# Substitutions in a minibinder against a FAS1 domain-containing protein

Target, a FAS1 domain-containing protein from Neoptera (possibly a single domain of it): MFPLPVGDIVQTLQSDRERKFTTFLRLIFGAGMAETLQGSKTFTLFAPTERAFSTMSATDVAKLVEDKRAAREMVLRHLLAGTLYTAGMRYYQIRNSMLDEKILTFSKQGGKVKVNNVPISTQNIPSTNGVIHVIESLL

Starting binder: SPQEEEDLIEFAEQFLEIFRKRAEKKGEEAGLEAFEKYMEEYLPNLSEDFRERIKSLAKEFMQ

Here is the predicted structure of the unmutated complex.
Amino acid sequence: MFPLPVGDIVQTLQSDRERKFTTFLRLIFGAGMAETLQGSKTFTLFAPTERAFSTMSATDVAKLVEDKRAAREMVLRHLLAGTLYTAGMRYYQIRNSMLDEKILTFSKQGGKVKVNNVPISTQNIPSTNGVIHVIESLL
Amino acid sequence: SPQEEEDLIEFAEQFLEIFRKRAEKKGEEAGLEAFEKYMEEYLPNLSEDFRERIKSLAKEFMQ
Repeated sequence: MFPLPVGDIVQTLQSDRERKFTTFLRLIFGAGMAETLQGSKTFTLFAPTERAFSTMSATDVAKLVEDKRAAREMVLRHLLAGTLYTAGMRYYQIRNSMLDEKILTFSKQGGKVKVNNVPISTQNIPSTNGVIHVIESLL
Repeated sequence: SPQEEEDLIEFAEQFLEIFRKRAEKKGEEAGLEAFEKYMEEYLPNLSEDFRERIKSLAKEFMQ
């Protein structure tokens, strides 16, 4: 079955019926990056769920969302330029994130795909301008 | 598997290039320590043989 894209990356995150991406969406908008992620460039997003933020208090999350620079860095380190489906990942691979000097290290072992040793819980969610991989811990 | 080993060798080349640049900025001892810590943190399941091969190449490259 070929899943059909809901829309761009932001629309796809917003369409989640379980609202797993509420905090990361707040970060995208707080960072001033919503228009970038809805534009003509393509991206790969490693989207952290609410569980990924469970180690932070509500106060700390609010501070992060309101600090535009910090929110922007959090969003950028979860992004790659271009589209990377897991079928295109090598068994061991390095890519630069969109945050300067932050690298992402991929591995495939025993049927598990990981980024910086964080398992991808749901892989290859398509969007009109890229692909989303879901993670349960921050990168 | 032959593909997995080939991918690991190519990965080692990418990794060493990145840590060479860090060693130039922060000194060779700091670069090697960062390299070993990074590998332990993000690739903890590498075989000891591959781990030692990559470490040996890193030491040689940073000299």

The site comprised strand residues Tyr92, Gln93, Ile94, Ile103 and Thr105, bordered by loop residues Arg90, Tyr91, Glu101, Asn116 and Asn117. The 63-residue binder met it with helix 1, helix 2 and the following loop. Below, residues numbered 90 or higher are the target's, and all others are the binder's.

All structures and binding outcomes here came from computational prediction, and none was measured. Each trial made one substitution in the best design so far, called the template, and was compared with it.

## Trial 1: leucine in place of Ile18

Ile18, in helix 1, lay against the target's Ile94 and Ile103. The leucine variant showed essentially unchanged predicted binding and was not kept. Leucine reached the same residues, and Tyr42 gained contact with Thr105. Either hydrophobic isomer apparently suited this template.

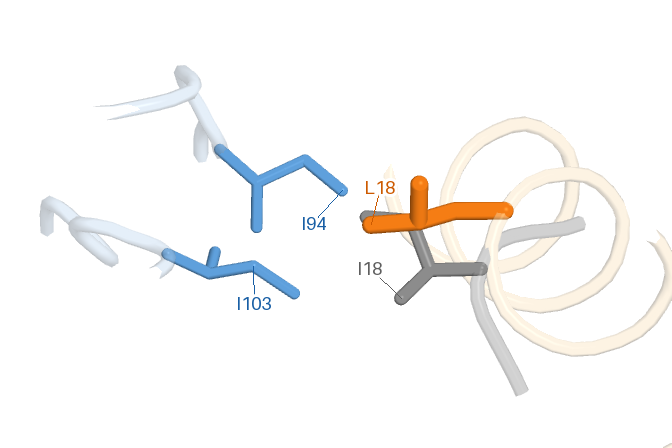
Leucine in place of Ile18 near Ile94 and Ile103, with the old side chain gray, the new one orange and target residues blue. Dashes in these pictures mark polar contacts in a single prediction; the discussion ignores those that don't recur across predictions.

## Trial 2: glutamate in place of Phe11

Phe11, in helix 1, rested on Tyr92, Gln93, Ile94 and Thr105. With glutamate, predicted engagement was reduced relative to the template. The variant could not be placed reliably, probably because a charged group is costly to bury where an aromatic ring had covered the strands.

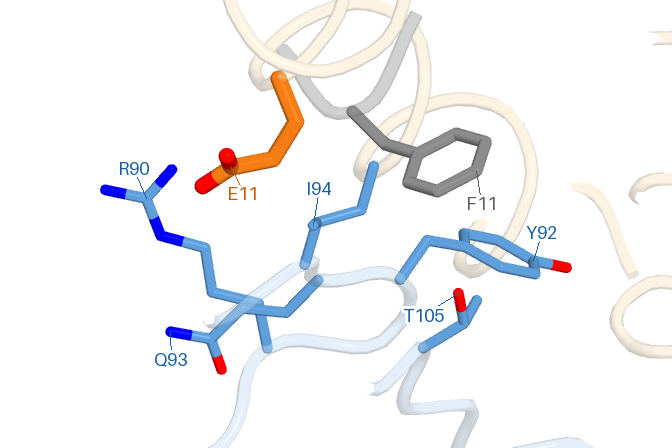
Glutamate in place of Phe11, overlaid on the template's pose, with Arg90, Tyr92, Gln93, Ile94 and Thr105.

## Trial 3: glutamate in place of Gln3

Gln3, near the start of helix 1, touched Tyr91. The model gave about the same binding for glutamate, and the template stood. The Tyr91 contact persisted, suggesting that similar shape was enough here despite the added charge.

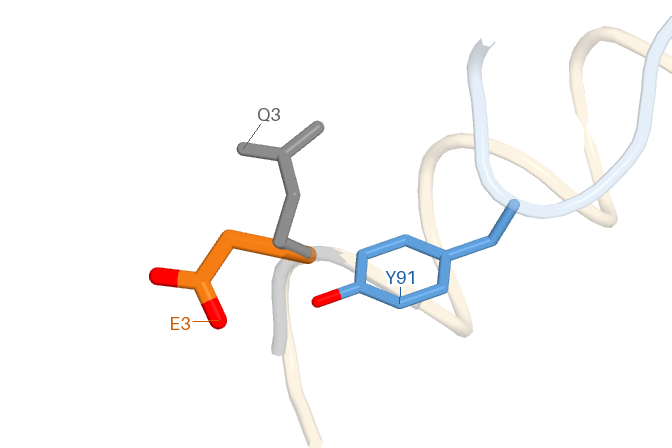
Glutamate in place of Gln3, beside the target's Tyr91.

## Trial 4: lysine in place of Phe11

This trial put a positive charge where Phe11 covered Tyr92, Gln93, Ile94 and Thr105. With lysine present, the binder's hold was predicted to loosen. No dependable pose emerged. Since both charges had fared poorly, the patch seemed to need a nonpolar partner.

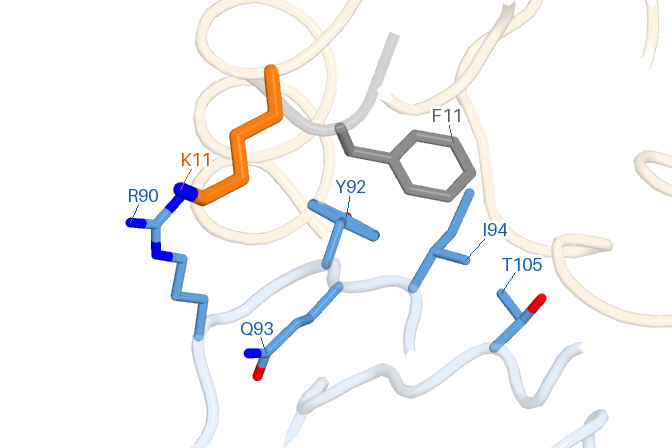
Lysine in place of Phe11, overlaid on the template's pose, with Arg90, Tyr92, Gln93, Ile94 and Thr105.

## Trial 5: tryptophan in place of Tyr42

Tyr42, in helix 2, contacted Asn116. Swapped into the template, tryptophan did little to alter predicted binding and was not adopted. It lay against Ile103 and Thr105 instead, while Tyr38 and Leu43 lost their contacts with Thr105, including Tyr38's hydrogen bond. The larger ring seemed merely to take over from its neighbors.

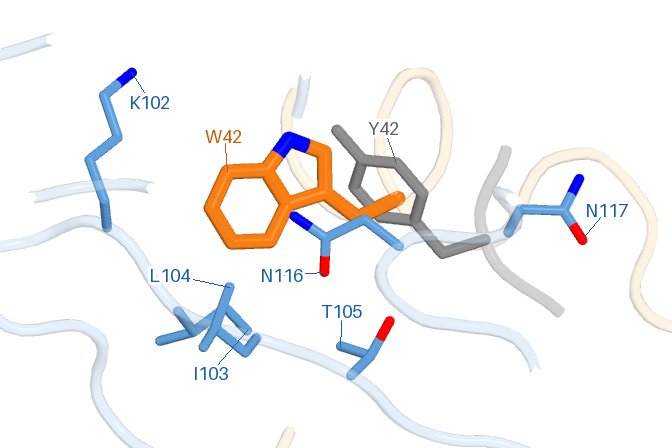
Tryptophan in place of Tyr42, with Lys102, Ile103, Leu104, Thr105, Asn116 and Asn117.

## Trial 6: glutamine in place of Glu4

Glu4, in helix 1, leaned on Tyr91. The glutamine version was predicted to bind much like the template, which was retained. Glutamine still met Tyr91, although Tyr38 no longer nestled against Thr105. A negative charge appeared dispensable at position 4.

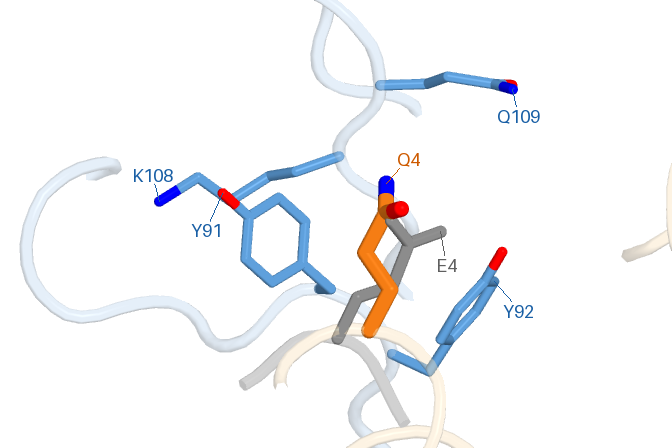
Glutamine in place of Glu4, with Tyr91, Tyr92, Lys108 and Gln109.

## Trial 7: arginine in place of Asp7

Asp7, in helix 1, touched Arg90 and Tyr91 and hydrogen-bonded to the Tyr91 backbone. The arginine variant showed poorer predicted binding. Its placement was uncertain, but arginine probably could not replace aspartate as a hydrogen-bond acceptor, and its charge may have repelled Arg90.

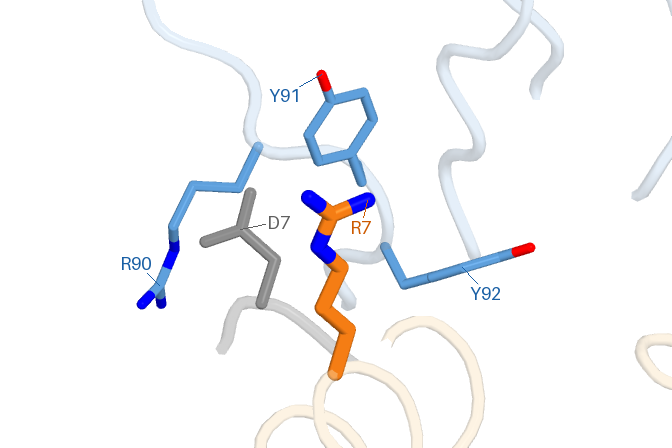
Arginine in place of Asp7, with Arg90, Tyr91 and Tyr92.

## Trial 8: glutamine in place of Tyr42

The template still had Tyr42 against Asn116. With glutamine, predicted engagement was greatly improved, and this variant became the template.

Gln42 itself only grazed Ile103, but the interface changed around it. Phe15 reached Ile103, Phe50 met Tyr92, and the Asn45 backbone hydrogen-bonded to Asn117. Tyr38 gave up its contacts with Ile103 and Thr105. Replacing the ring with a slender polar side chain may have let the binder settle into a better fit.

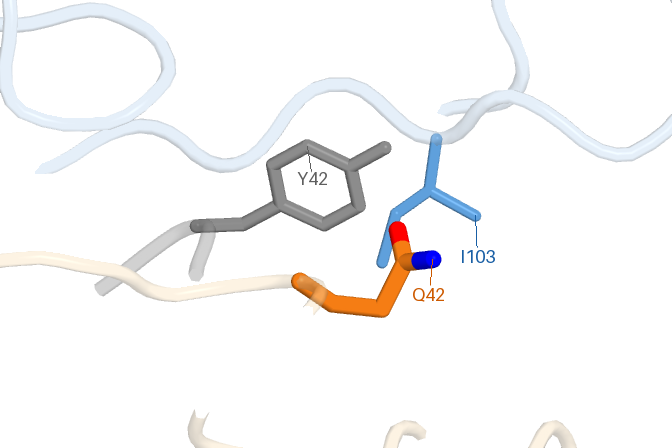
Glutamine in place of Tyr42 near Ile103, with the old binder overlaid on the new pose.

## Trial 9: arginine in place of Lys25

In the new template, Lys25 of helix 1 had no persistent target contact. The model returned roughly unaltered binding for arginine, which was not kept. Arg25 formed a salt bridge with Glu101, but such pairs often add little where water competes for both charges.

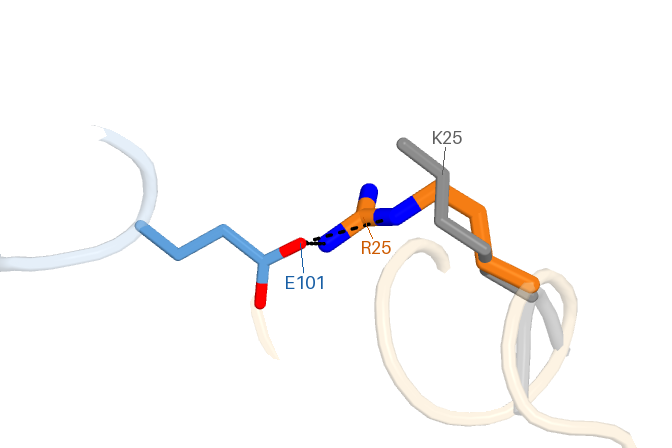
Arginine in place of Lys25, beside the target's Glu101.

## Trial 10: leucine in place of Ile18

In the Gln42 template, Ile18 rested on Ile94. With leucine present, the predicted hold stayed about the same, and isoleucine remained. Leu18 only brushed Ile94 and Ile103, a looser contact that this template seemed to tolerate.

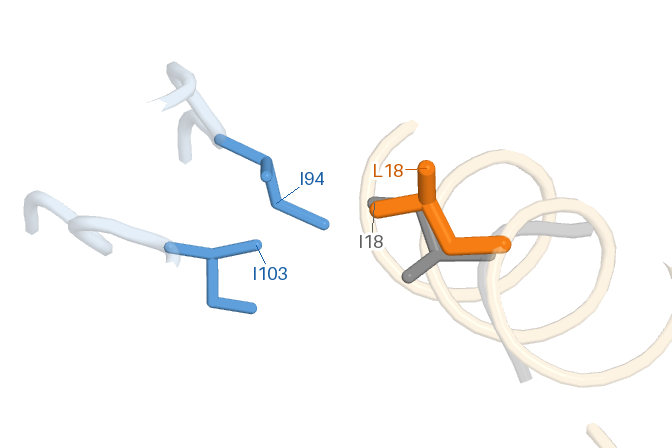
Leucine in place of Ile18, with the target's Ile94 and Ile103.

## Trial 11: arginine in place of Phe11

Phe11 still covered Tyr92, Gln93, Ile94 and Thr105. Swapped into the template, arginine severely impaired predicted binding. The model found no trustworthy placement. As with glutamate and lysine, the likely cause was the exchange of a hydrophobic ring for a charge.

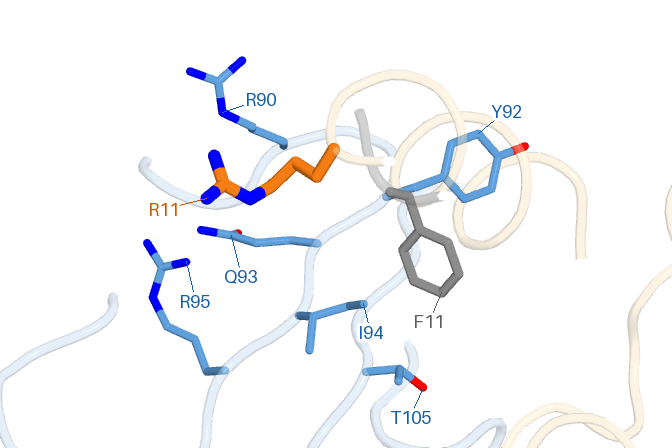
Arginine in place of Phe11, overlaid on the template's pose, with Arg90, Tyr92, Gln93, Ile94, Arg95 and Thr105.

## Trial 12: asparagine in place of Gln42

Gln42 made light contact with Ile103. The asparagine version was predicted to bind far more loosely. The binder shifted, and Asn42 lay against Thr105. Earlier contacts returned (Tyr38 with Thr105, Leu43 with Tyr92, Pro44 with Asn117), while the Asn45 hydrogen bond to Asn117 and the Phe50 contact with Tyr92 disappeared. A smaller, polar residue was evidently not enough, and glutamine's extra methylene probably mattered.

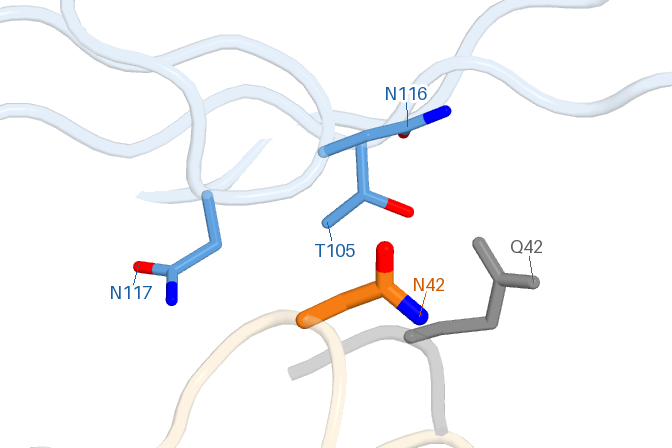
Asparagine in place of Gln42 near Thr105, Asn116 and Asn117, with the old binder overlaid on the new pose.

## Trial 13: glutamate in place of Leu46

Leu46, in the loop after helix 2, had touched Tyr92 in the starting design but now had no stable partner. The glutamate variant showed better predicted binding and became the template, retaining Gln42.

Glu46 lay against Asn117, and Gln42 settled onto Ile103. Arg22 contacted Glu101, and Lys26 formed a salt bridge with it. A polar side chain plausibly suited the asparagine-bearing loop better than an idle leucine, though the distant gains may also have contributed.

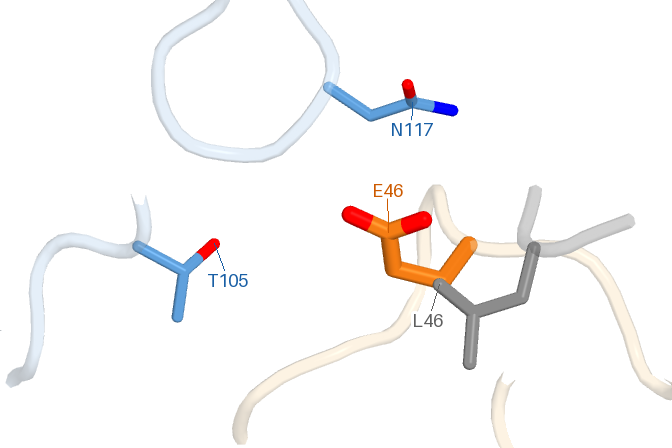
Glutamate in place of Leu46, with the target's Thr105 and Asn117.

## Trial 14: arginine in place of Glu4

Glu4 still lay against Tyr91. With arginine, predicted engagement fell far below the template's. No reliable pose was obtained. Neutral glutamine had been tolerated in an earlier template, so arginine's bulk or its positive charge, near the target's Lys108, was a likelier cause than loss of the acid.

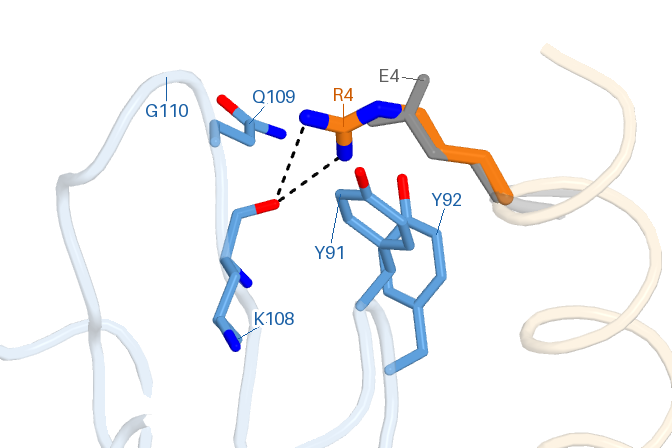
Arginine in place of Glu4, with Tyr91, Tyr92, Lys108, Gln109 and Gly110.

## Trial 15: leucine in place of Ile18

With Gln42 and Glu46 present, Ile18 contacted both Ile94 and Ile103. The model gave strongly impaired binding for leucine.

Leu18 kept only Ile103, and the binder moved. Asp7 lost Tyr92, Phe11 lost Thr105 and Phe15 lost Ile103. New hydrogen bonds, from Gln14 to the Ile94 backbone and from Tyr38 to Thr105, did not compensate. This substitution had been neutral twice, so the present arrangement may have depended more closely on isoleucine's branching.

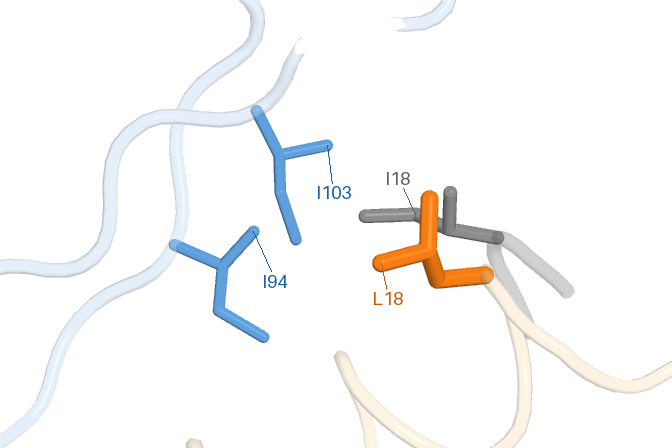
Leucine in place of Ile18, shown against Ile94 and Ile103.

## Trial 16: histidine in place of Phe50

Phe50, in helix 3, sat against Tyr92. With histidine present, the hold was predicted to loosen greatly. His50 still met Tyr92, but Gln42 stopped resting on Ile103 and Glu46 left Asn117. The smaller, more polar ring may have supported this part of the binder less well.

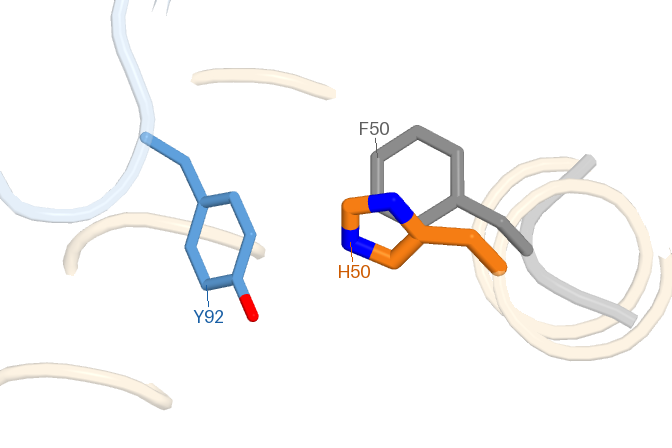
Histidine in place of Phe50, beside the target's Tyr92.

## Trial 17: arginine in place of Lys25

Lys25 now skimmed Asp100. Swapped into this template, arginine sharply impaired predicted binding. Arg25 made only glancing contact with Glu101. The contacts did not explain so large a loss from a previously neutral substitution.

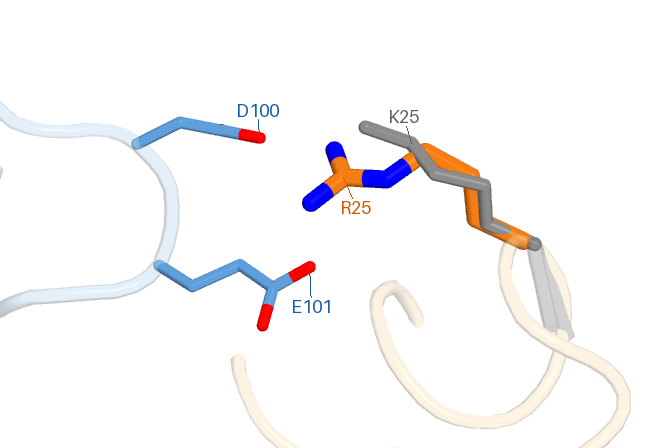
Arginine in place of Lys25, with the target's Asp100 and Glu101.

## Trial 18: leucine in place of Phe50

This trial offered an aliphatic side chain where Phe50 met Tyr92. The leucine version was predicted to bind more loosely. Leu50 kept the Tyr92 contact, but Arg22 lost Glu101. The drop was milder than with histidine, suggesting that both hydrophobicity and phenylalanine's size or shape mattered.

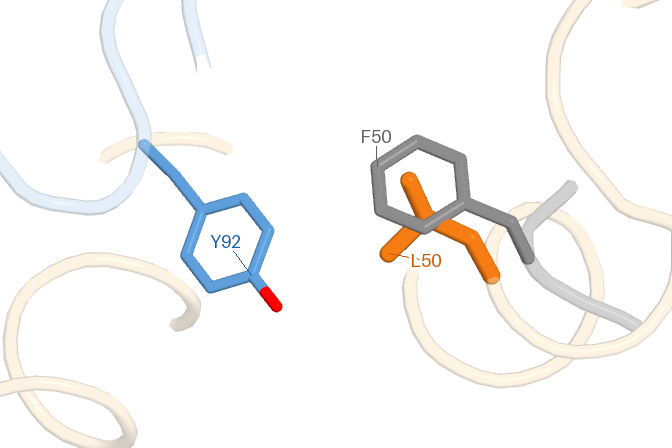
Leucine in place of Phe50, beside the target's Tyr92.

## Trial 19: histidine in place of Phe15

Phe15, in helix 1, spanned Ile94 and Ile103. The histidine variant showed far poorer predicted binding. His15 retained only Ile94 and the binder shifted, separating Asp7 from Tyr92, and Arg22 and Lys26 from Glu101. A polar ring was probably a poor match for the isoleucines.

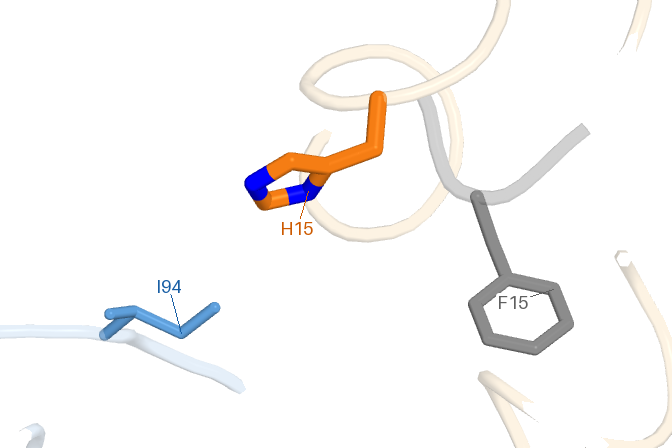
Histidine in place of Phe15 near Ile94, with the old binder overlaid on the new pose.

## The best design

The best design came from trial 13 and carried glutamine in place of Tyr42 and glutamate in place of Leu46. It was predicted to bind far better than the starting binder, with a confidently modelled interface.

Final binder: SPQEEEDLIEFAEQFLEIFRKRAEKKGEEAGLEAFEKYMEEQLPNESEDFRERIKSLAKEFMQ

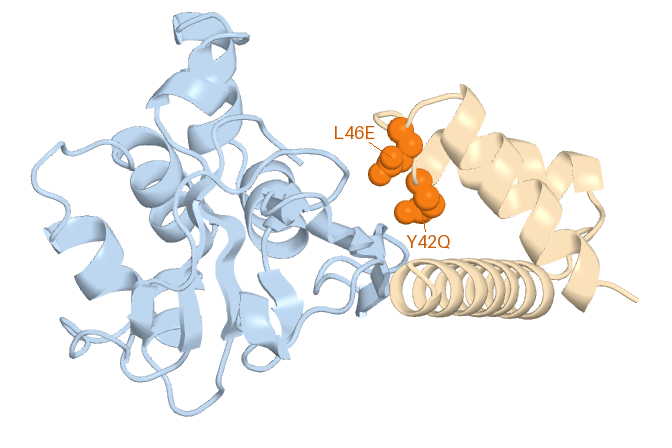
The whole final complex, with the target pale blue, the binder pale orange and the side chains that differ from the start as orange spheres.

## What this target wants from a binder

The predictions favored hydrophobic cover for the target's strands: Phe11 over Tyr92, Gln93, Ile94 and Thr105, Phe15 and Ile18 over Ile94 and Ile103, and Phe50 against Tyr92. Charge at position 11, histidine at 15 or 50, and leucine at 50 were all disfavored.

Around that core, they favored polar side chains of suitable length. In the final model, Gln42 hydrogen-bonded to the backbone of Glu101 and Ile103, and neither aromatic residues nor asparagine matched it. Glu46 and Asn45 engaged the loop carrying Asn116 and Asn117. Asp7 bonded to the Tyr91 backbone, while Glu10 paired with Arg90 and Lys26 with Glu101, although neither salt bridge was tested directly.

Positions 3 and 4 accepted glutamine or glutamate in the starting design, but the predictions argued against arginine at 4 or 7. They also favored keeping Ile18 and Lys25, where conservative substitutions that had been harmless in earlier templates were costly in the final one.